Scientist: The target is the B12-binding domain of human methionine synthase: QGTIVLATVKGDVHDIGKNIVGVVLGCNNFRVIDLGVMTPCDKILKAALDHKADIIGLSGLITPSLDEMIFVAKEMERLAIRIPLLIGGATTSKTHTAVKIAPRYSAPVIHVLDASKSVVVCSQLLDENLKDEYFE

The starting minibinder is: QHYPPAEFDEIEQRLIREYAPQVLDILRNGNLSPEKKRRLIDGFRKIAGGYAEDVIRLMEENL

Folding the sequences together gives this model.
Amino acid sequence: QGTIVLATVKGDVHDIGKNIVGVVLGCNNFRVIDLGVMTPCDKILKAALDHKADIIGLSGLITPSLDEMIFVAKEMERLAIRIPLLIGGATTSKTHTAVKIAPRYSAPVIHVLDASKSVVVCSQLLDENLKDEYFE
Amino acid sequence: QHYPPAEFDEIEQRLIREYAPQVLDILRNGNLSPEKKRRLIDGFRKIAGGYAEDVIRLMEENL
Repeated sequence: QGTIVLATVKGDVHDIGKNIVGVVLGCNNFRVIDLGVMTPCDKILKAALDHKADIIGLSGLITPSLDEMIFVAKEMERLAIRIPLLIGGATTSKTHTAVKIAPRYSAPVIHVLDASKSVVVCSQLLDENLKDEYFE
Repeated sequence: QHYPPAEFDEIEQRLIREYAPQVLDILRNGNLSPEKKRRLIDGFRKIAGGYAEDVIRLMEENL
């Protein structure tokens, strides 16, 4: 249905939520490219471009990971990449997403805490992309 | 009292408990084929590493 690149950002190894979301998305007909943990920005963006990803999902639970997510978003903006960005994080990234990440990136940035909601969000993002492509 | 896993392991255990009922809800209310349901259950079990087996048994009732 669409291609989603998932990664736990540079400096972070916490991947339980990413792995569960990845299995859920894969079972719901998304093509999931999981880059693993401690993934630097350039690897994330190269994989996203090489696989023609429709969505990029970033995971991380520690404070340096939140800063790395900002860096990834700023690099995407600088490089004029407009792939929607999902931010996965346990308890602390909701405010961070709204205040620190979304203002730095002109494509959608969505914080997702729920595995079932991730399916709905990804389906909606892909439908909007197809609609824009079709009626541009 | 058992020595608990490192702080990151405790966070991981908490996440598994938070995700298990969400996966169960997807199995009950989703439109997955039996093959996809088995794949989801097996993938979750592998990630959970033996944790939350009571919920996994409930998941299997939805095959």

Colleague: All structures and effects on binding discussed here are computed predictions, not laboratory measurements.

Scientist: The first step is L32Y, in a binder loop where leucine only grazes target C27 and N28. What happens?

Colleague: The modelled interface improves, making this design the incumbent. Tyrosine hydrogen-bonds to target N28, which probably suits that polar side chain, although binder K36 loses its bond to target N29.

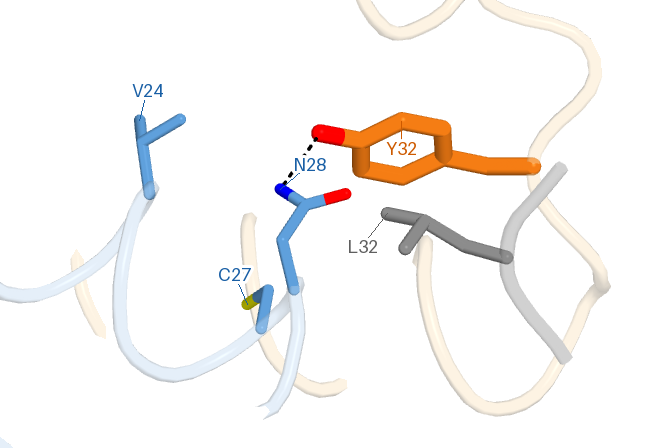
L32Y is shown with the old side chain gray, the new one orange, and target V24, C27 and N28 blue. Each close-up shows one of several predicted models, with close polar atoms joined by dashes; the text follows the consensus of the predictions, so the two can differ.

Scientist: In the binder's second helix, G43 just brushes target V23. How does G43Y fare?

Colleague: The modelled interaction gets much weaker, so glycine stays. No reliable bound arrangement emerges, perhaps because there is no room for a ring so near the target.

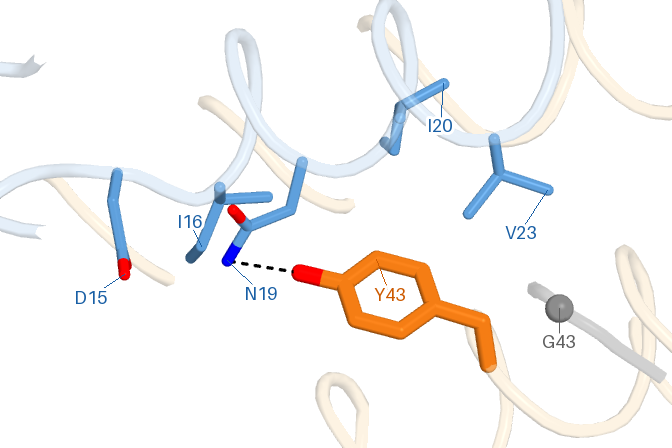
G43Y is shown with target N19, I20 and V23.

Scientist: Further along that helix, I47 rests against target I16, N19 and I20. What about I47F?

Colleague: The modelled interface deteriorates, and the incumbent stands. Phenylalanine keeps target I16 and N19 but loses I20, while binder L40 leaves target V24. A flat ring may fit less snugly than branched isoleucine.

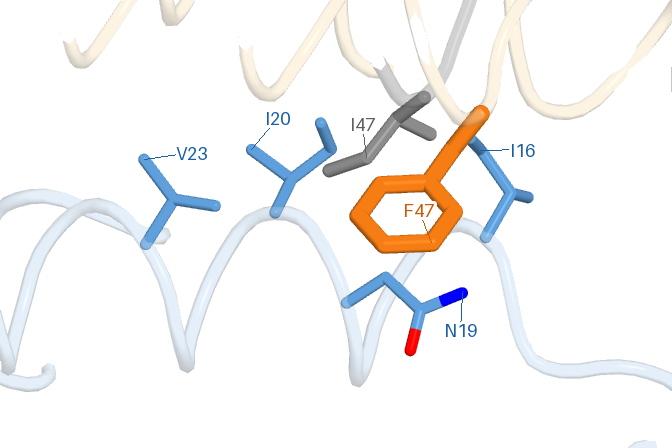
I47F appears beside target I16, N19 and I20.

Scientist: I26Q changes a residue in the binder's first helix that packs against target V24 and S116. What follows?

Colleague: A weaker modelled interaction, so isoleucine remains. Glutamine hydrogen-bonds to target S116 but gives up V24, suggesting that the bond cannot repay the lost hydrophobic packing.

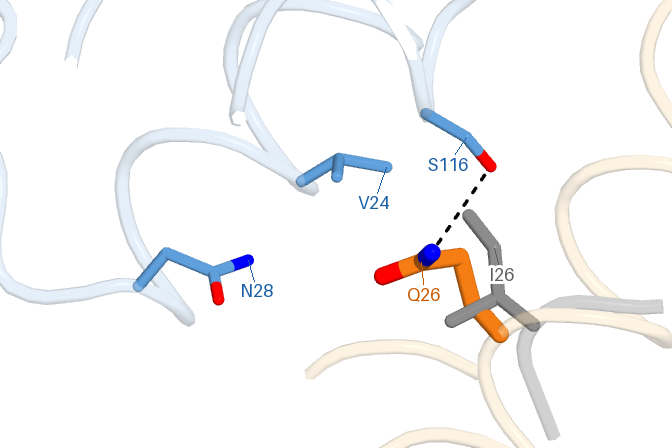
I26Q is drawn with target V24, N28 and S116.

Scientist: The next step pairs I11F and V23F in the first helix. Binder I11 lies against target H14, and binder V23 skims target I20.

Colleague: Together they weaken the modelled interaction, and neither is kept. Binder F11 meets target L61, and binder F23 meets target I20 and V24, but binder F8 and L15 lose target I16. The added bulk may displace the helix, though neither mutation can be blamed individually.

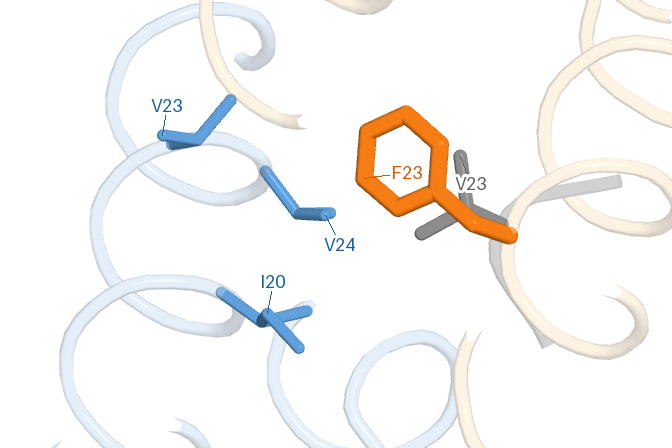
V23F is shown near target I20, V23 and V24.

Scientist: What about F8Y with D42E? The binder's loop residue F8 contacts target I16, while its second-helix D42 has no consistent partner.

Colleague: The modelled interaction gets stronger, and both join the incumbent. Tyrosine still contacts target I16, glutamate remains unengaged, and binder Q22 stops packing against target D114. These contacts explain neither the gain nor which mutation supplies it.

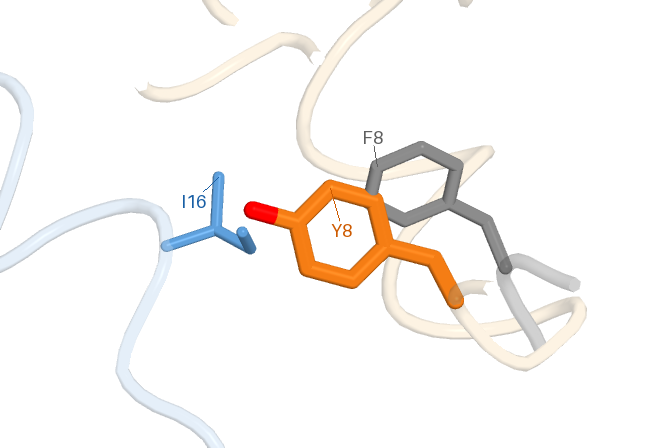
F8Y appears with target I16.

Scientist: Binder E12, in the first helix, leans on target I16 and sits near the similarly negative target D15. What does E12L do?

Colleague: The modelled interface deteriorates sharply, so glutamate stays. With leucine, the binder cannot be placed with confidence. Removing a possible repulsion apparently fails to offset losing glutamate, but no contacts are available to show why.

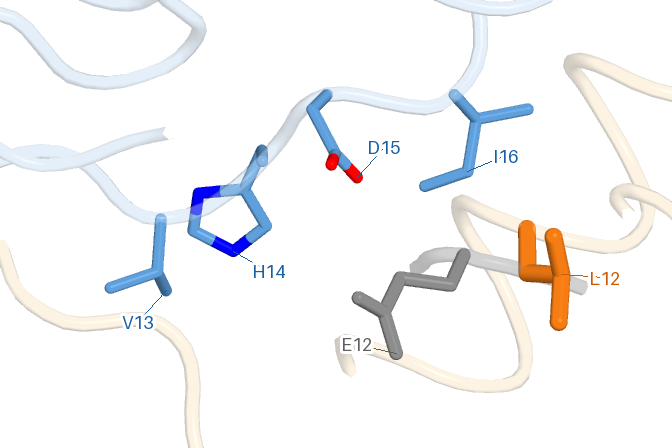
E12L is drawn with target H14, D15 and I16.

Scientist: One turn along, binder L15 also packs against target I16. How does L15E turn out?

Colleague: It strengthens the modelled interaction and is carried forward. Glutamate hydrogen-bonds to the backbone of target I16 and G17 while touching I16 and L61. Target I16 and G17 begin a helix, where free backbone NH groups likely welcome a negative side chain.

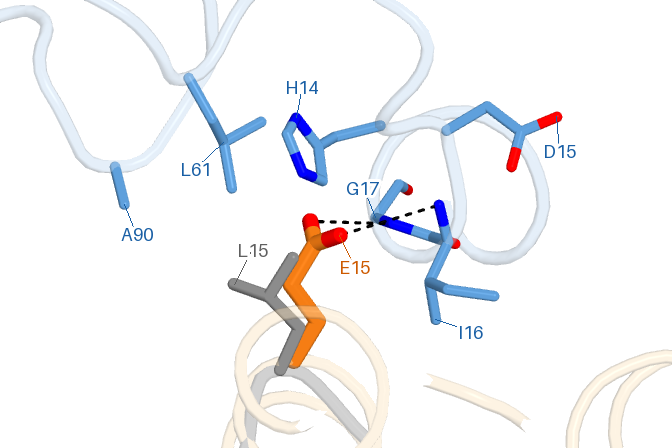
L15E is shown with target I16, G17 and L61.

Scientist: Now A6R comes with K36R. Binder A6, in a loop, has no lasting target contact. Binder K36, in the second helix, touches target C27 and N28 and hydrogen-bonds to the latter.

Colleague: The modelled interaction is essentially unchanged, so the incumbent holds. Binder R6 only brushes target D15 and I16. Binder R36 bonds to target N28 and the C27 backbone, plausibly doing much the same job as lysine.

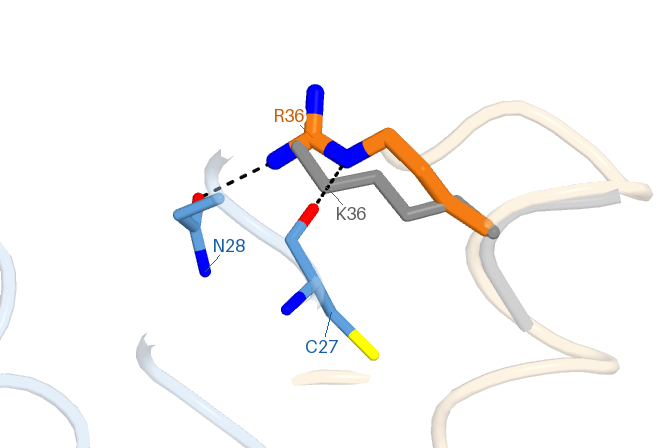
K36R appears beside target C27 and N28.

Scientist: And K36R alone, starting from those same lysine contacts?

Colleague: The modelled interface comes out about level, and lysine stays. Arginine packs against target C27 and bonds to its backbone and to target N29, while binder R39 loses its bond to the target G26 backbone. Gains and losses may cancel.

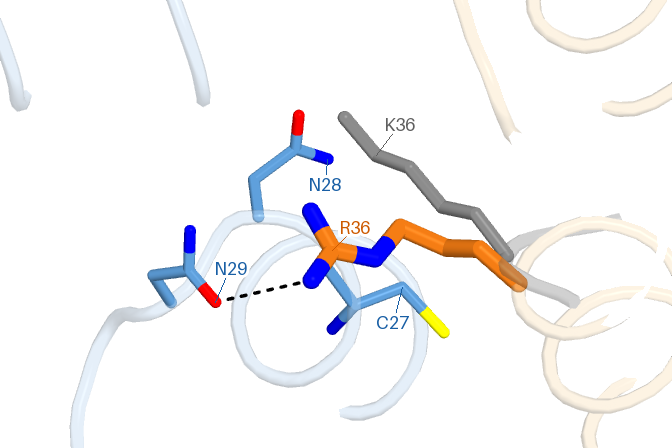
K36R is drawn with target C27, N28 and N29.

Scientist: I47T returns to the binder isoleucine spanning target I16, N19 and I20. What is the result?

Colleague: The modelled interaction gets weaker, and the mutation is dropped. Threonine retains only target N19. Since phenylalanine also loses target I20, this position seems to need a nonpolar side chain of a particular size and shape.

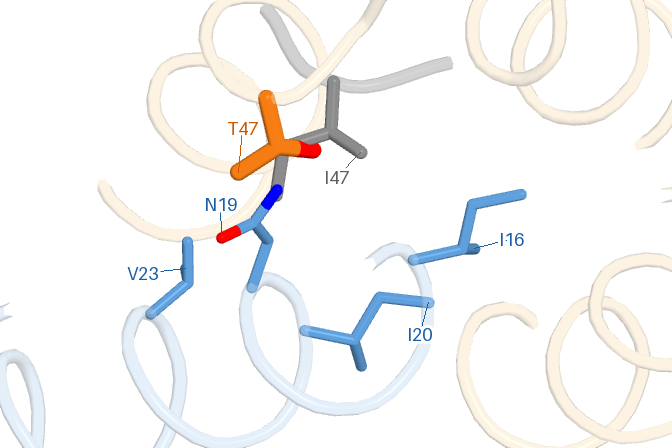
I47T is shown with target I16, N19 and I20.

Scientist: Suppose K36R, at the lysine touching target C27 and N28, comes with H2N, at a binder loop position with no regular partner?

Colleague: There is little change in the modelled interaction, and neither is adopted. Asparagine finds no partner either. Arginine bonds to target N28 and the C27 backbone, but binder R39 loses target G26 and C27, again suggesting an even trade.

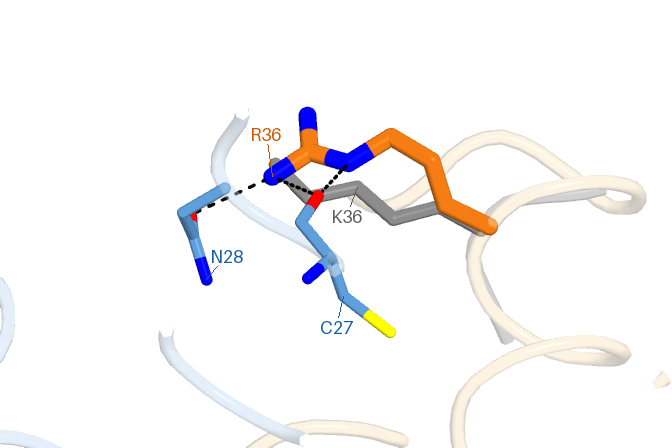
K36R is pictured near target C27 and N28.

Scientist: What if K36L replaces that lysine, with its packing and its bond to target N28?

Colleague: Then the modelled interface deteriorates, leaving the incumbent in place. Leucine hardly reaches target C27, and its side chain cannot hydrogen-bond. As arginine is tolerated, a long hydrogen-bond donor probably matters here.

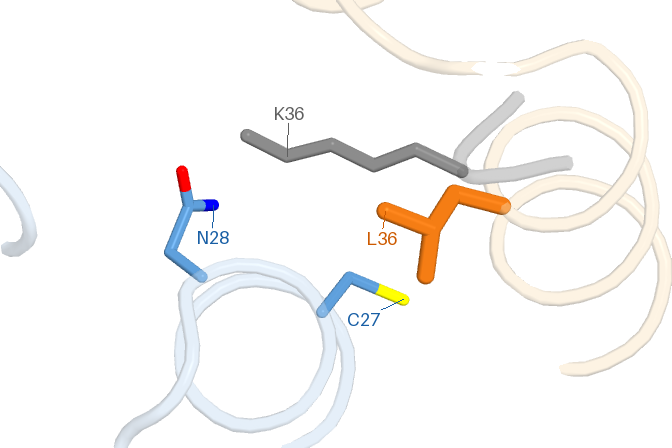
K36L appears with target C27 and N28.

Scientist: Next come I11N and E15R in the first helix. Binder I11 touches target H14, while binder E15 holds the backbone of target I16 and G17.

Colleague: A far weaker modelled interaction rules out the pair. Asparagine makes no stable contact, and arginine instead bonds to target H14 and packs against H14 and L61. Reversing the charge at the start of the target helix is a plausible cause, but this step cannot separate the mutations.

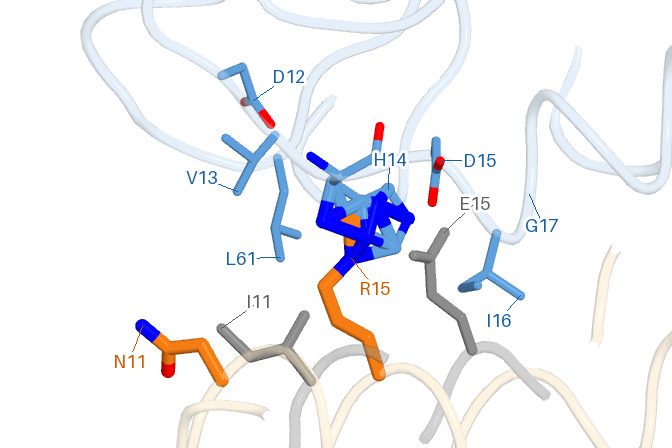
E15R and I11N are shown with target H14, I16, G17 and L61.

Scientist: Binder Q22, also in the first helix, hydrogen-bonds to the backbone of target A115. How about Q22K?

Colleague: The modelled interface deteriorates greatly, so glutamine is retained. Lysine forms a salt bridge with target D114, but the A115 bond disappears, as does the bond from binder E15 to target G17. Those backbone bonds may position the binder better than the charge pair does.

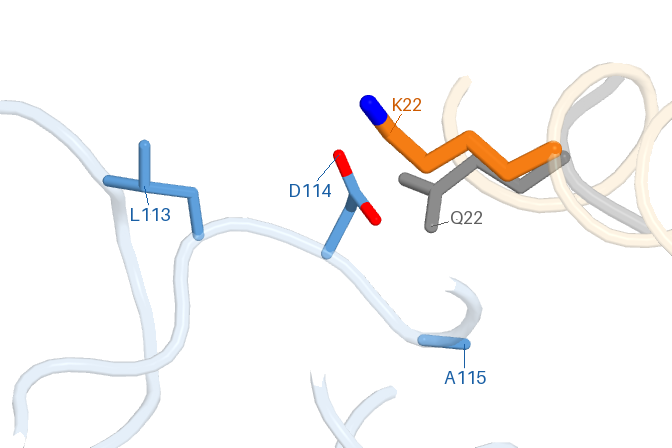
Q22K is drawn with target L113, D114 and A115.

Scientist: H2N now accompanies I11F, changing the binder's unengaged loop histidine and its isoleucine against target H14. What happens?

Colleague: The modelled interaction weakens severely, and both are discarded. Asparagine stays unengaged, while phenylalanine reaches target H14, L61, I62 and T91. Binder Y8 and E12, however, lose target I16. Both steps containing I11F sacrifice packing there, hinting that the ring shifts the binder, though it is never tried alone.

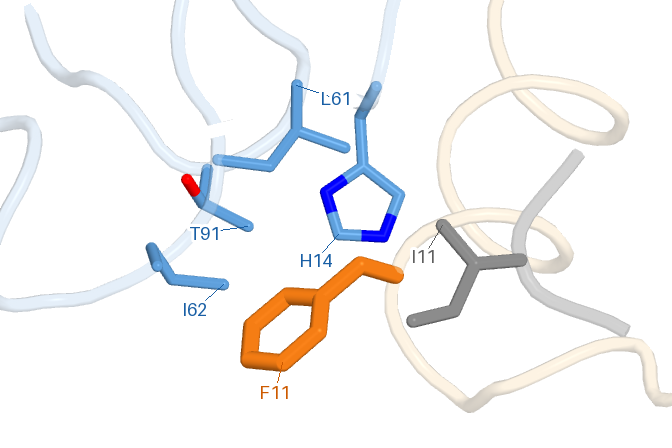
I11F appears among target H14, L61, I62 and T91.

Scientist: And V23D, where the binder's first-helix valine lightly touches target I20?

Colleague: That brings a large deterioration in the modelled interface, so valine stays. No dependable binding geometry is predicted. Aspartate may be costly beside a hydrophobic surface, or it may destabilize the binder's helix.

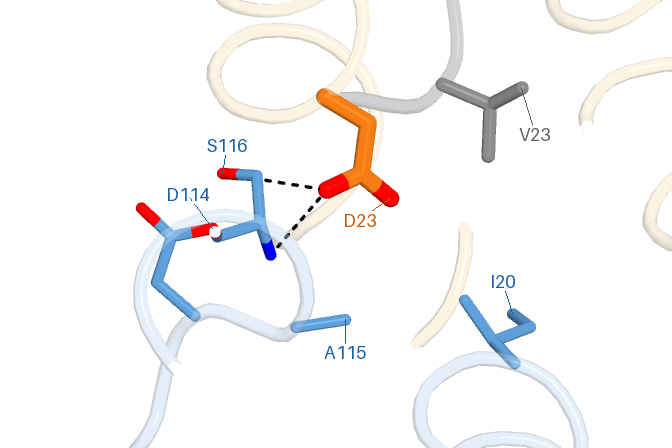
V23D is shown with target I20, D114, A115 and S116.

Scientist: Which design is best overall?

Colleague: The incumbent carrying F8Y, L15E, L32Y and D42E. Its modelled interaction is much stronger than the starting design's, and its interface is predicted with moderate confidence. Its sequence is: QHYPPAEYDEIEQREIREYAPQVLDILRNGNYSPEKKRRLIEGFRKIAGGYAEDVIRLMEENL

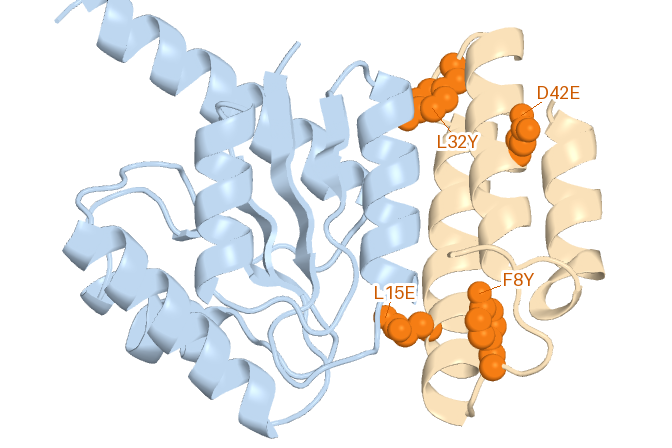
The final complex has the target in pale blue and the binder in pale orange, with changed side chains as orange spheres.

Scientist: So what does this target want from a binder?

Colleague: The predictions favor well-fitted packing along target I16, I20 and V24, supplied by binder aromatics Y8, Y19 and F44 and aliphatics I26, L40 and I47. They also favor specific polar partners: binder E15 at the backbone of target I16 and G17, binder Q22 at the target A115 backbone, and, near target N28, binder Y32 plus lysine or arginine at position 36. Binder E12 is preferred over leucine despite the nearby negative charge.

On the binder, they disfavor a bulky ring at 43, phenylalanine or threonine at 47, glutamine at 26, aspartate at 23, lysine at 22 and leucine at 36. New contacts, even a salt bridge, tend not to pay when they cost the central packing or those backbone bonds.